# Designing a minibinder against a plant pentatricopeptide repeat protein

The target was a pentatricopeptide repeat-containing protein from a flowering plant (Magnoliopsida), possibly a single domain of it.

Target sequence: MQLVEKDPEGAIVWFWKAINGGDRVDSAVKDMAVVMTQLDRPEEAIEAINSFRCLCSKNSHPSLDNLLIDLYKFYKQPYDFNVEPPRS

The site was mostly helical. It combined a hydrophobic patch around target Trp16, Ile19, Met36, Phe52 and Leu55 with an acidic stretch formed by Glu43, Glu44 and Glu47. The binder, 87 residues long, faced it with its first two helices.

Starting binder: MSENFKLLNELSRLFGKAAEKEFKKSKKLKKEGKEEKADKILDIMRSIFLKIAALRAALKNADEEIEKKIKKEAEKLRRDLLSIINN

Folding the sequences together gives this model.
């Protein structure tokens, strides 16, 4: 995290390489999304979570989903987070 | 949800499949000493990732004309990702 504050773009590249290597993928995806959010790039953070979810363990999915929910709330995404239109 | 939002979510799922395949390929190339080819794979995947993210950003306040452009670009990316997956 200290390296992230000094060189956030370099940290994102490092996380890409970690994900590519298959080492600590779960934490790399989360940390990368956090850094992207700190850089005011929430769309990239959302994409990182959505794109790399399948590479993460099932144990990480609830925390990834919590991050995604927070990003949609903070980002005020115009898309309804519920995936189905109203039926009543 | 909008048609484009569903399409972007499909792109993210396809990206994950393509990345799983392409990252294994890049890792193998590095072990073979072919670092330039391995890095090129990662650059291509990062470029696609950033394009999907840019389309998400564009969708946020898109009018009808911008939504048509988003759909056109998203379908192009879908074809690119399917090509990678099926290659």

All structures and binding outcomes here were computed predictions, and none was measured in an experiment. Each variant was made from, and compared with, the best binder so far, called the parent sequence.

## Arg56→Ala

In the Arg56→Ala variant, the predicted interaction with the target was greatly weakened. Binder Arg56, in helix 2, had lain against target Glu43 and Ile46 and formed a salt bridge with Glu47. Alanine offers neither the reach nor the charge, which probably explains why no reliable complex emerged.

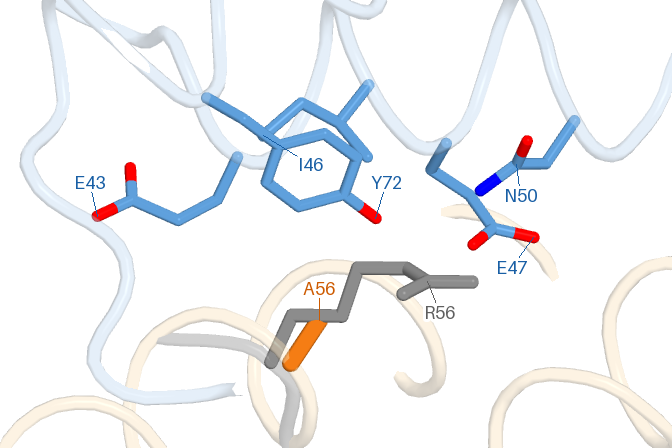
Arg56→Ala laid onto the parent's pose near target Glu43, Ile46 and Glu47, with the old side chain gray, the new one orange and target residues blue. In every panel, a dashed line is a polar contact in that particular model; the text goes by what most predictions agree on, which may be fewer bonds.

## Phe49→Leu

Scoring Phe49→Leu suggested much poorer predicted binding. From helix 2, binder Phe49 had contacted target Trp16, Met36, Glu44, Glu47, Ala48, Ser51 and Phe52. With leucine, the binder could not be placed with confidence. Hydrophobicity alone was apparently insufficient where a broad, flat ring had sat.

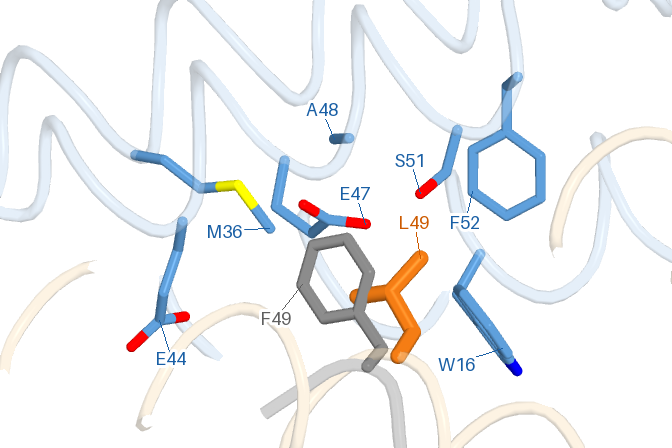
Phe49→Leu among target Trp16, Met36, Ala48 and Phe52.

## Arg46→Gln and Lys60→Arg

With Arg46→Gln and Lys60→Arg in helix 2, the binder was predicted to be on par with the parent sequence. Binder Gln46 kept the contact with target Trp16 and removed a positive charge near target Arg41. Binder position 60 traded a hydrogen bond to the backbone of target Tyr75 for a salt bridge with Glu43. Both looked electrostatically sensible, yet brought no net gain.

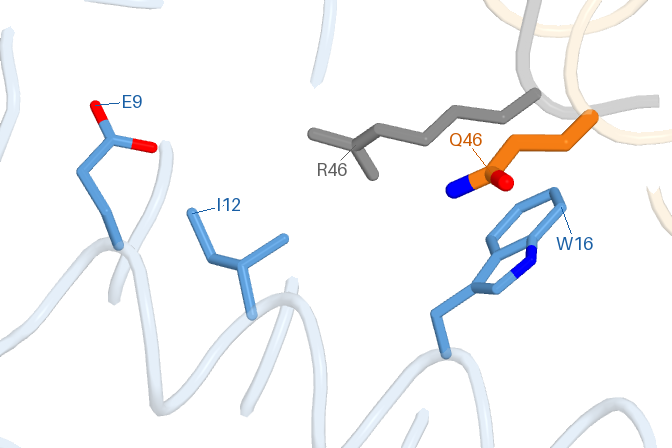
Arg46→Gln beside target Glu9, Ile12 and Trp16.

## Leu42→Glu and Lys60→Arg

In the variant combining Leu42→Glu and Lys60→Arg, the modelled interaction was strengthened. Binder Glu42, in helix 2, touched target Asn20 as leucine had, and Arg60 again paired with target Glu43, although binder Leu50 lost contact with target Glu44. Glutamate may suit the polar surroundings of Asn20 better than leucine, but neither change was tested alone. Both entered the parent sequence.

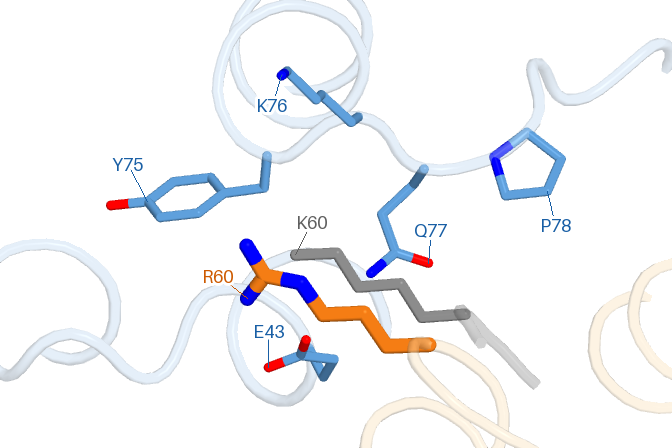
Lys60→Arg near target Glu43, Tyr75 and Gln77.

## Arg46→Lys and Arg60→Ala

Scoring Arg46→Lys with Arg60→Ala suggested essentially unchanged predicted binding. Binder Lys46 stayed against target Trp16 but lacked the salt bridge to Glu9 that arginine made in this parent. Binder Ala60 gave up the bridge to target Glu43 and only grazed Tyr75 and Gln77, while binder Phe15 lost contact with target Trp16. Neither salt bridge seemed essential, but the parent sequence was retained.

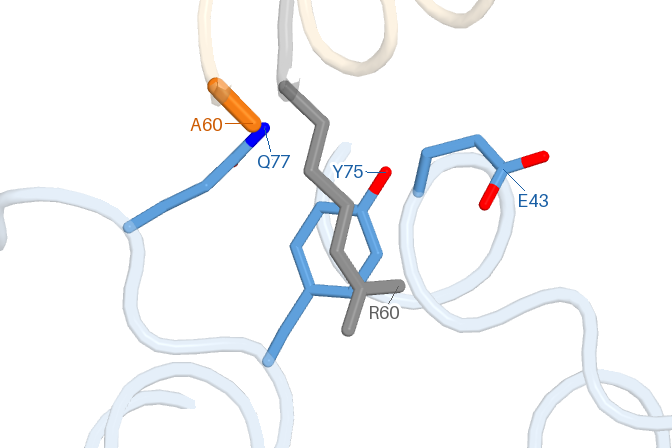
Arg60→Ala with target Glu43, Tyr75 and Gln77.

## Met1→Glu

Met1→Glu gave a binder expected to match the parent sequence. Methionine, in the binder's N-terminal loop, had rested on target Tyr79, whereas glutamate made no persistent contact. Chain ends are often mobile, so this one probably contributed little.

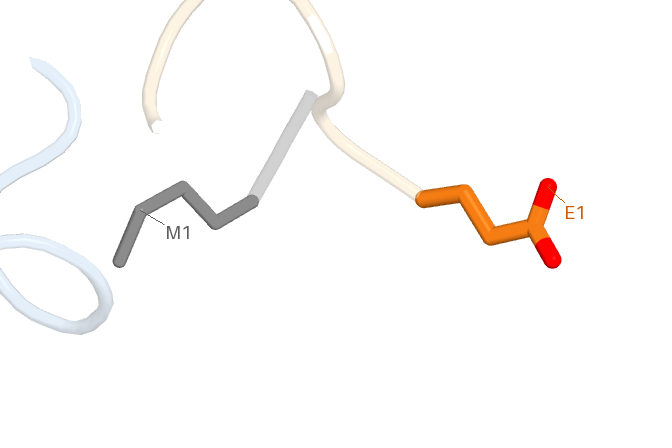
Met1→Glu with the old binder laid onto the new pose, and no target residue close enough to draw.

## Phe5→Gln

In the Phe5→Gln variant, the predicted interaction was preserved. Binder Phe5, early in helix 1, had leaned on target Tyr72, and glutamine found no lasting partner. This aromatic contact therefore appeared dispensable, though the change was not kept.

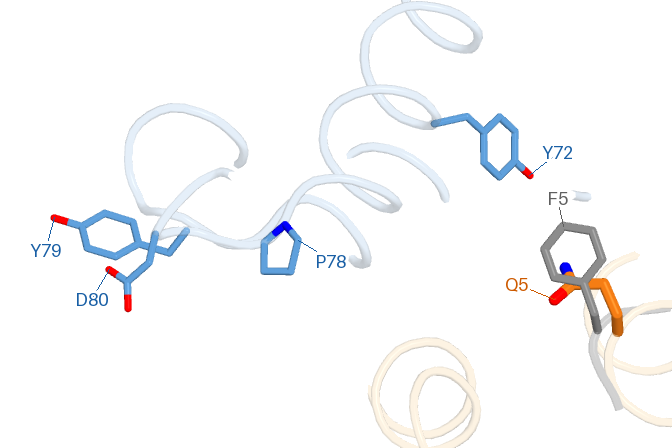
Phe5→Gln near target Tyr72, Pro78 and Tyr79.

## Phe23→His

Scoring Phe23→His suggested far poorer predicted binding. Binder Phe23, in helix 1, had nestled against target Ile19, Asn20, Phe52 and Leu55. The histidine variant had no dependable bound arrangement, plausibly because a smaller, polar ring suits this largely hydrophobic surface poorly.

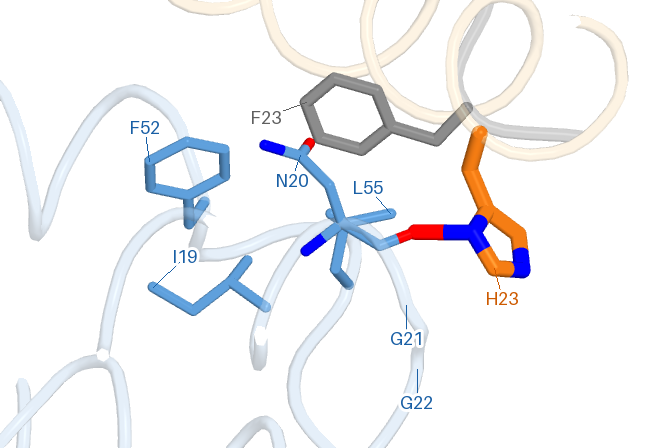
Phe23→His beside target Ile19, Asn20, Phe52 and Leu55.

## Phe15→Leu

Phe15→Leu in helix 1 produced a predicted better binder than the parent sequence. Binder Phe15 had touched target Trp16, Ser51 and Phe52, while leucine touched only Ser51. Binder Ala19 gained contact with target Phe52, but binder Phe49 and Ala53 lost theirs with target Ser51 and Glu47, respectively. The contacts did not readily explain the gain, although a smaller side chain may have let the helix settle more comfortably. Leu15 was carried forward.

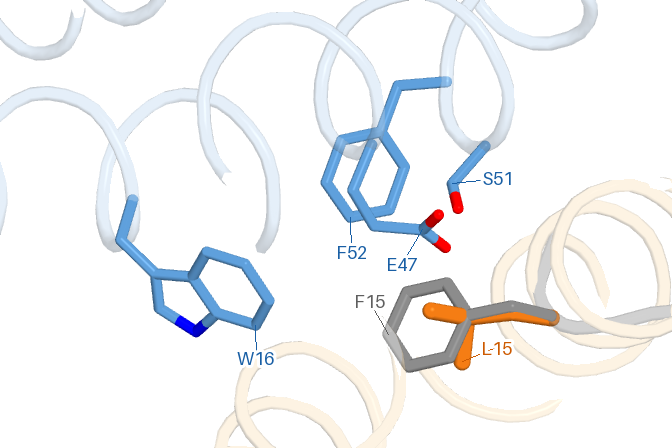
Phe15→Leu with target Trp16, Ser51 and Phe52.

## Ala53→Arg

In the Ala53→Arg variant, the computed interaction was severely weakened. Binder Ala53, in helix 2, had sat against target Glu44. A positive charge might seem ideal there, but no credible complex was obtained. Where even a methyl group reaches the target, there is probably too little room for arginine.

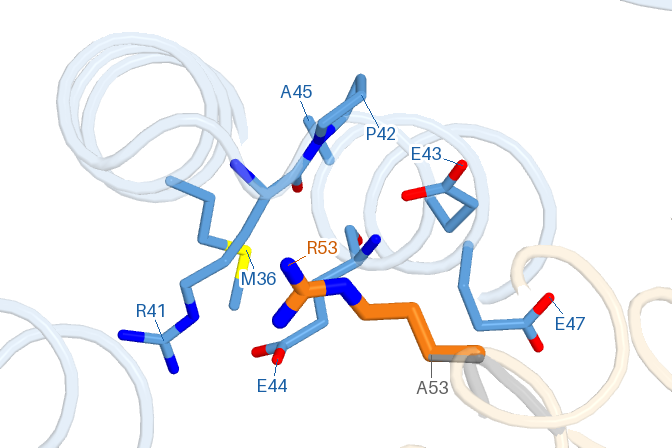
Ala53→Arg laid onto the parent's pose near target Glu43, Glu44 and Glu47.

## Gly16→His and Lys27→Ser

Scoring Gly16→His with Lys27→Ser, both in helix 1, suggested much poorer predicted binding. Binder Gly16 had only brushed target Ser51 and Cys54, as Lys27 had target Gly21, yet the variant's position on the target became uncertain. Histidine may have crowded the interface, but this pair could not separate the two effects.

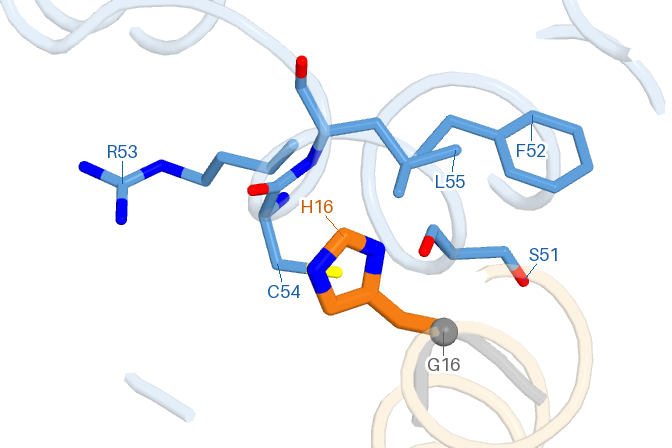
Gly16→His laid onto the parent's pose near target Ser51, Phe52 and Cys54.

## Gly16→Asn

Gly16→Asn gave a binder predicted to be far poorer than the parent sequence. This change alone was enough to leave no trustworthy complex. Binder Gly16's faint contact with target Ser51 and Cys54 had probably understated its role: lacking a side chain, glycine can let a helix approach closely.

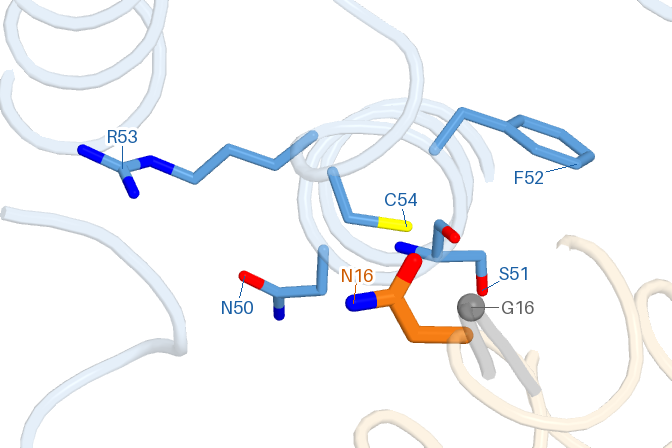
Gly16→Asn near target Asn50, Ser51 and Cys54.

## Arg46→Phe and Phe49→Tyr

In the variant with Arg46→Phe and Phe49→Tyr, the modelled interaction was preserved. Binder Phe46 lay against target Trp16 as arginine had. Binder Tyr49 kept target Met36, Glu47, Ala48 and Phe52 as neighbors, lost Trp16, added Met32 and Glu44, and hydrogen-bonded to the Glu44 backbone. Elsewhere, binder Leu15 reached target Phe52, and binder Phe23 and Glu42 made new contacts with target Trp16. Retaining a ring at position 49 seemed to maintain the fit, but the added contacts brought no advantage, and the parent sequence stood.

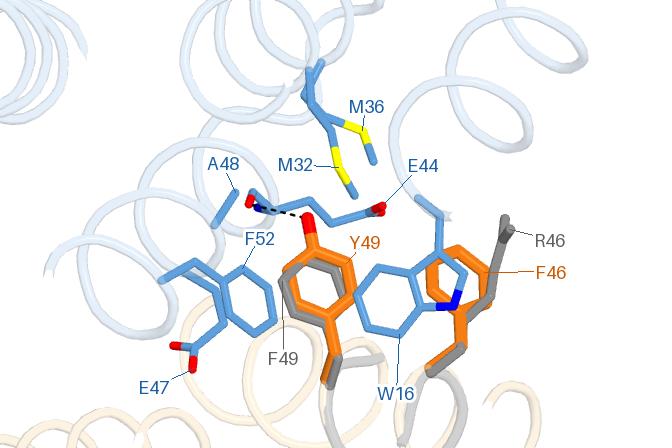
Phe49→Tyr and Arg46→Phe with target Trp16, Met32, Met36, Glu44 and Phe52.

## Phe23→Trp and Ile52→Leu

Scoring Phe23→Trp with Ile52→Leu suggested markedly poorer predicted binding. Binder Trp23 left target Ile19 and Leu55 for Asn20, Gly21 and Gly22, hydrogen-bonding to the Gly21 backbone. Binder Leu52, in helix 2, kept isoleucine's contact with target Glu47. Binder Phe5 lost target Tyr72, while binder Glu42 gained a backbone hydrogen bond with target Trp16 and binder Ala53 regained target Glu47. The lost hydrophobic packing at position 23 was a plausible cause, though not an isolated one.

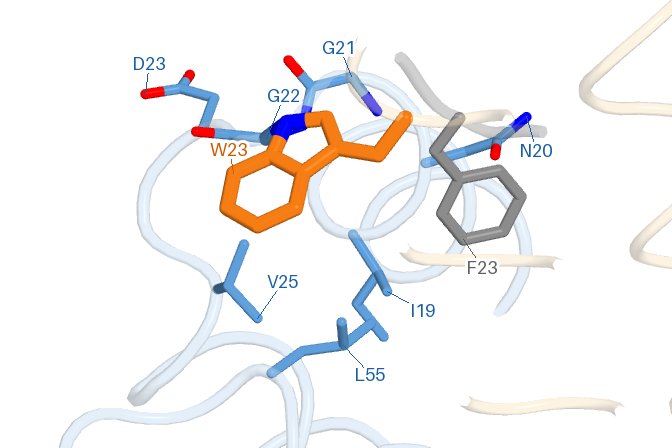
Phe23→Trp near target Ile19, Asn20, Gly21 and Leu55.

## Phe23→Ile and Ile52→Tyr

With Phe23→Ile and Ile52→Tyr, the binder was expected to be much poorer than the parent sequence. No convincing complex formed. Branched isoleucine may have failed to span target Ile19, Asn20 and Leu55 as binder Phe23 had, or tyrosine may have been too bulky beside target Glu47.

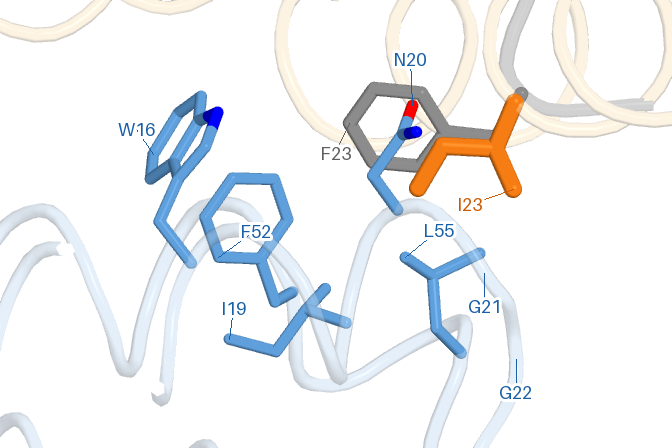
Phe23→Ile laid onto the parent's pose with target Ile19, Asn20, Phe52 and Leu55.

## Glu42→Pro and Arg60→Glu

In the variant with Glu42→Pro and Arg60→Glu, the predicted interaction was greatly weakened. In this parent, binder Glu42 touched target Trp16 and Asn20 and formed a salt bridge with Lys17; proline kept only Asn20 and can also distort a helix. Binder Glu60 touched target Pro78 but put a like charge beside Glu43, arginine's former partner. Either change could have been responsible, and a new backbone hydrogen bond between binder Gly16 and target Ser51 did not compensate.

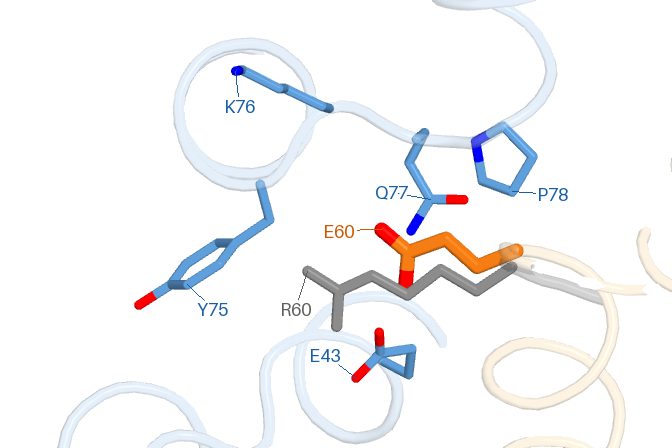
Arg60→Glu near target Glu43, Gln77 and Pro78.

## Phe23→Trp and Ala57→Val

Scoring Phe23→Trp with Ala57→Val suggested far poorer predicted binding. Binder Val57, in helix 2, touched target Glu43 just as alanine had. Binder Trp23 again abandoned target Ile19 and Leu55 for Asn20, Gly21 and Gly22, with the same backbone hydrogen bond. Seeing this shift alongside two different partner changes pointed toward tryptophan, although it was never tested alone.

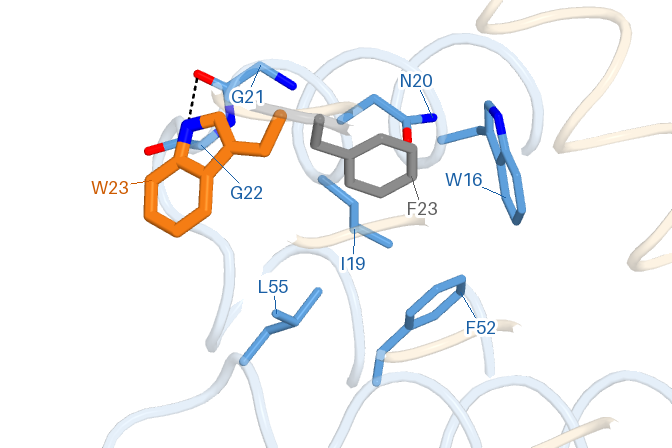
Phe23→Trp beside target Ile19, Gly21, Gly22 and Leu55.

## Glu20→Lys and Ala57→Lys

Glu20→Lys with Ala57→Lys gave a predicted better binder than the parent sequence. Binder Lys20, in helix 1, lay against target Cys54 and Leu55 as glutamate had, and binder Lys57 kept alanine's contact with target Glu43. With no new salt bridge, the contacts left the gain unexplained, though added positive charge may have complemented the acidic site. Both changes were carried forward.

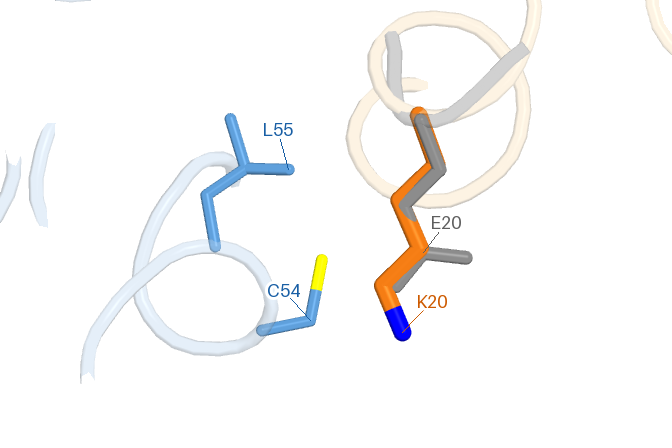
Glu20→Lys with target Cys54 and Leu55.

## Ala19→Gln

In the Ala19→Gln variant, the computed interaction was weakened. Glutamine, in binder helix 1, still touched target Phe52 as alanine had. However, binder Lys20 lost target Cys54, binder Phe23 lost target Ile19, and binder Ser26 lost its hydrogen bond to target Asn20. The longer side chain may have nudged the helix away, and the change was not kept.

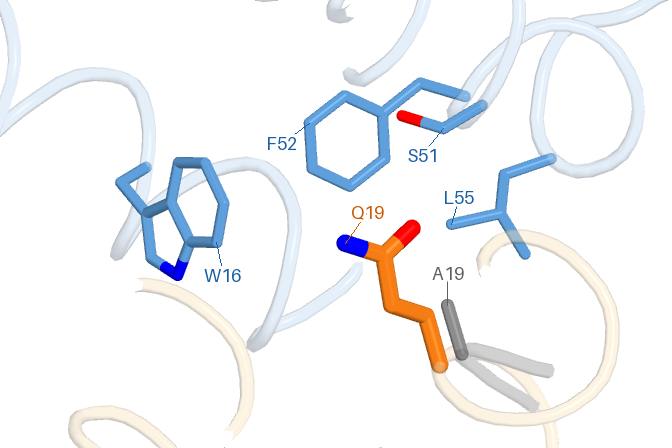
Ala19→Gln near target Trp16, Phe52 and Leu55.

## The final binder

The best design carried Phe15→Leu, Glu20→Lys, Leu42→Glu, Ala57→Lys and Lys60→Arg. It was predicted to bind far better than the starting binder, with a confidently modelled interface.

Final binder: MSENFKLLNELSRLLGKAAKKEFKKSKKLKKEGKEEKADKIEDIMRSIFLKIAALRKALRNADEEIEKKIKKEAEKLRRDLLSIINN

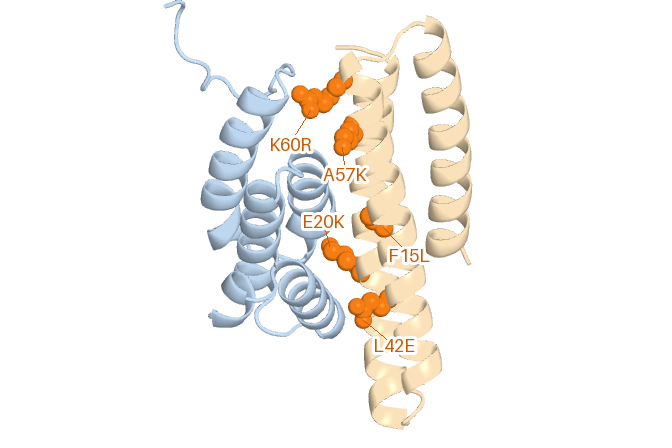
The final complex, with the target pale blue, the binder pale orange and side chains differing from the start shown as orange spheres.

## What this target wants from a binder

The predictions favored three anchors on the binder: phenylalanine at 23 against target Ile19, Phe52 and Leu55; an aromatic ring at 49 among target Trp16, Met36 and Phe52; and arginine at 56, paired with target Glu47. Tyrosine was tolerated at 49 alongside another change, whereas every variant that replaced Phe23 fared much worse.

Around these anchors, the predictions favored restraint in size, with glycine at binder position 16, alanine at 19 and 53, and leucine over phenylalanine at 15. They also favored binder Glu42 near target Lys17, Lys57 and Arg60 near target Glu43, and Lys20 against target Cys54 and Leu55, although these arrived in pairs and none earned individual credit. Binder positions 1, 5 and 46 appeared permissive.

The changes to avoid, on these predictions, were removing an anchor, adding bulk where the helices closely approach the target, and combining proline at binder position 42 with a negative charge at 60.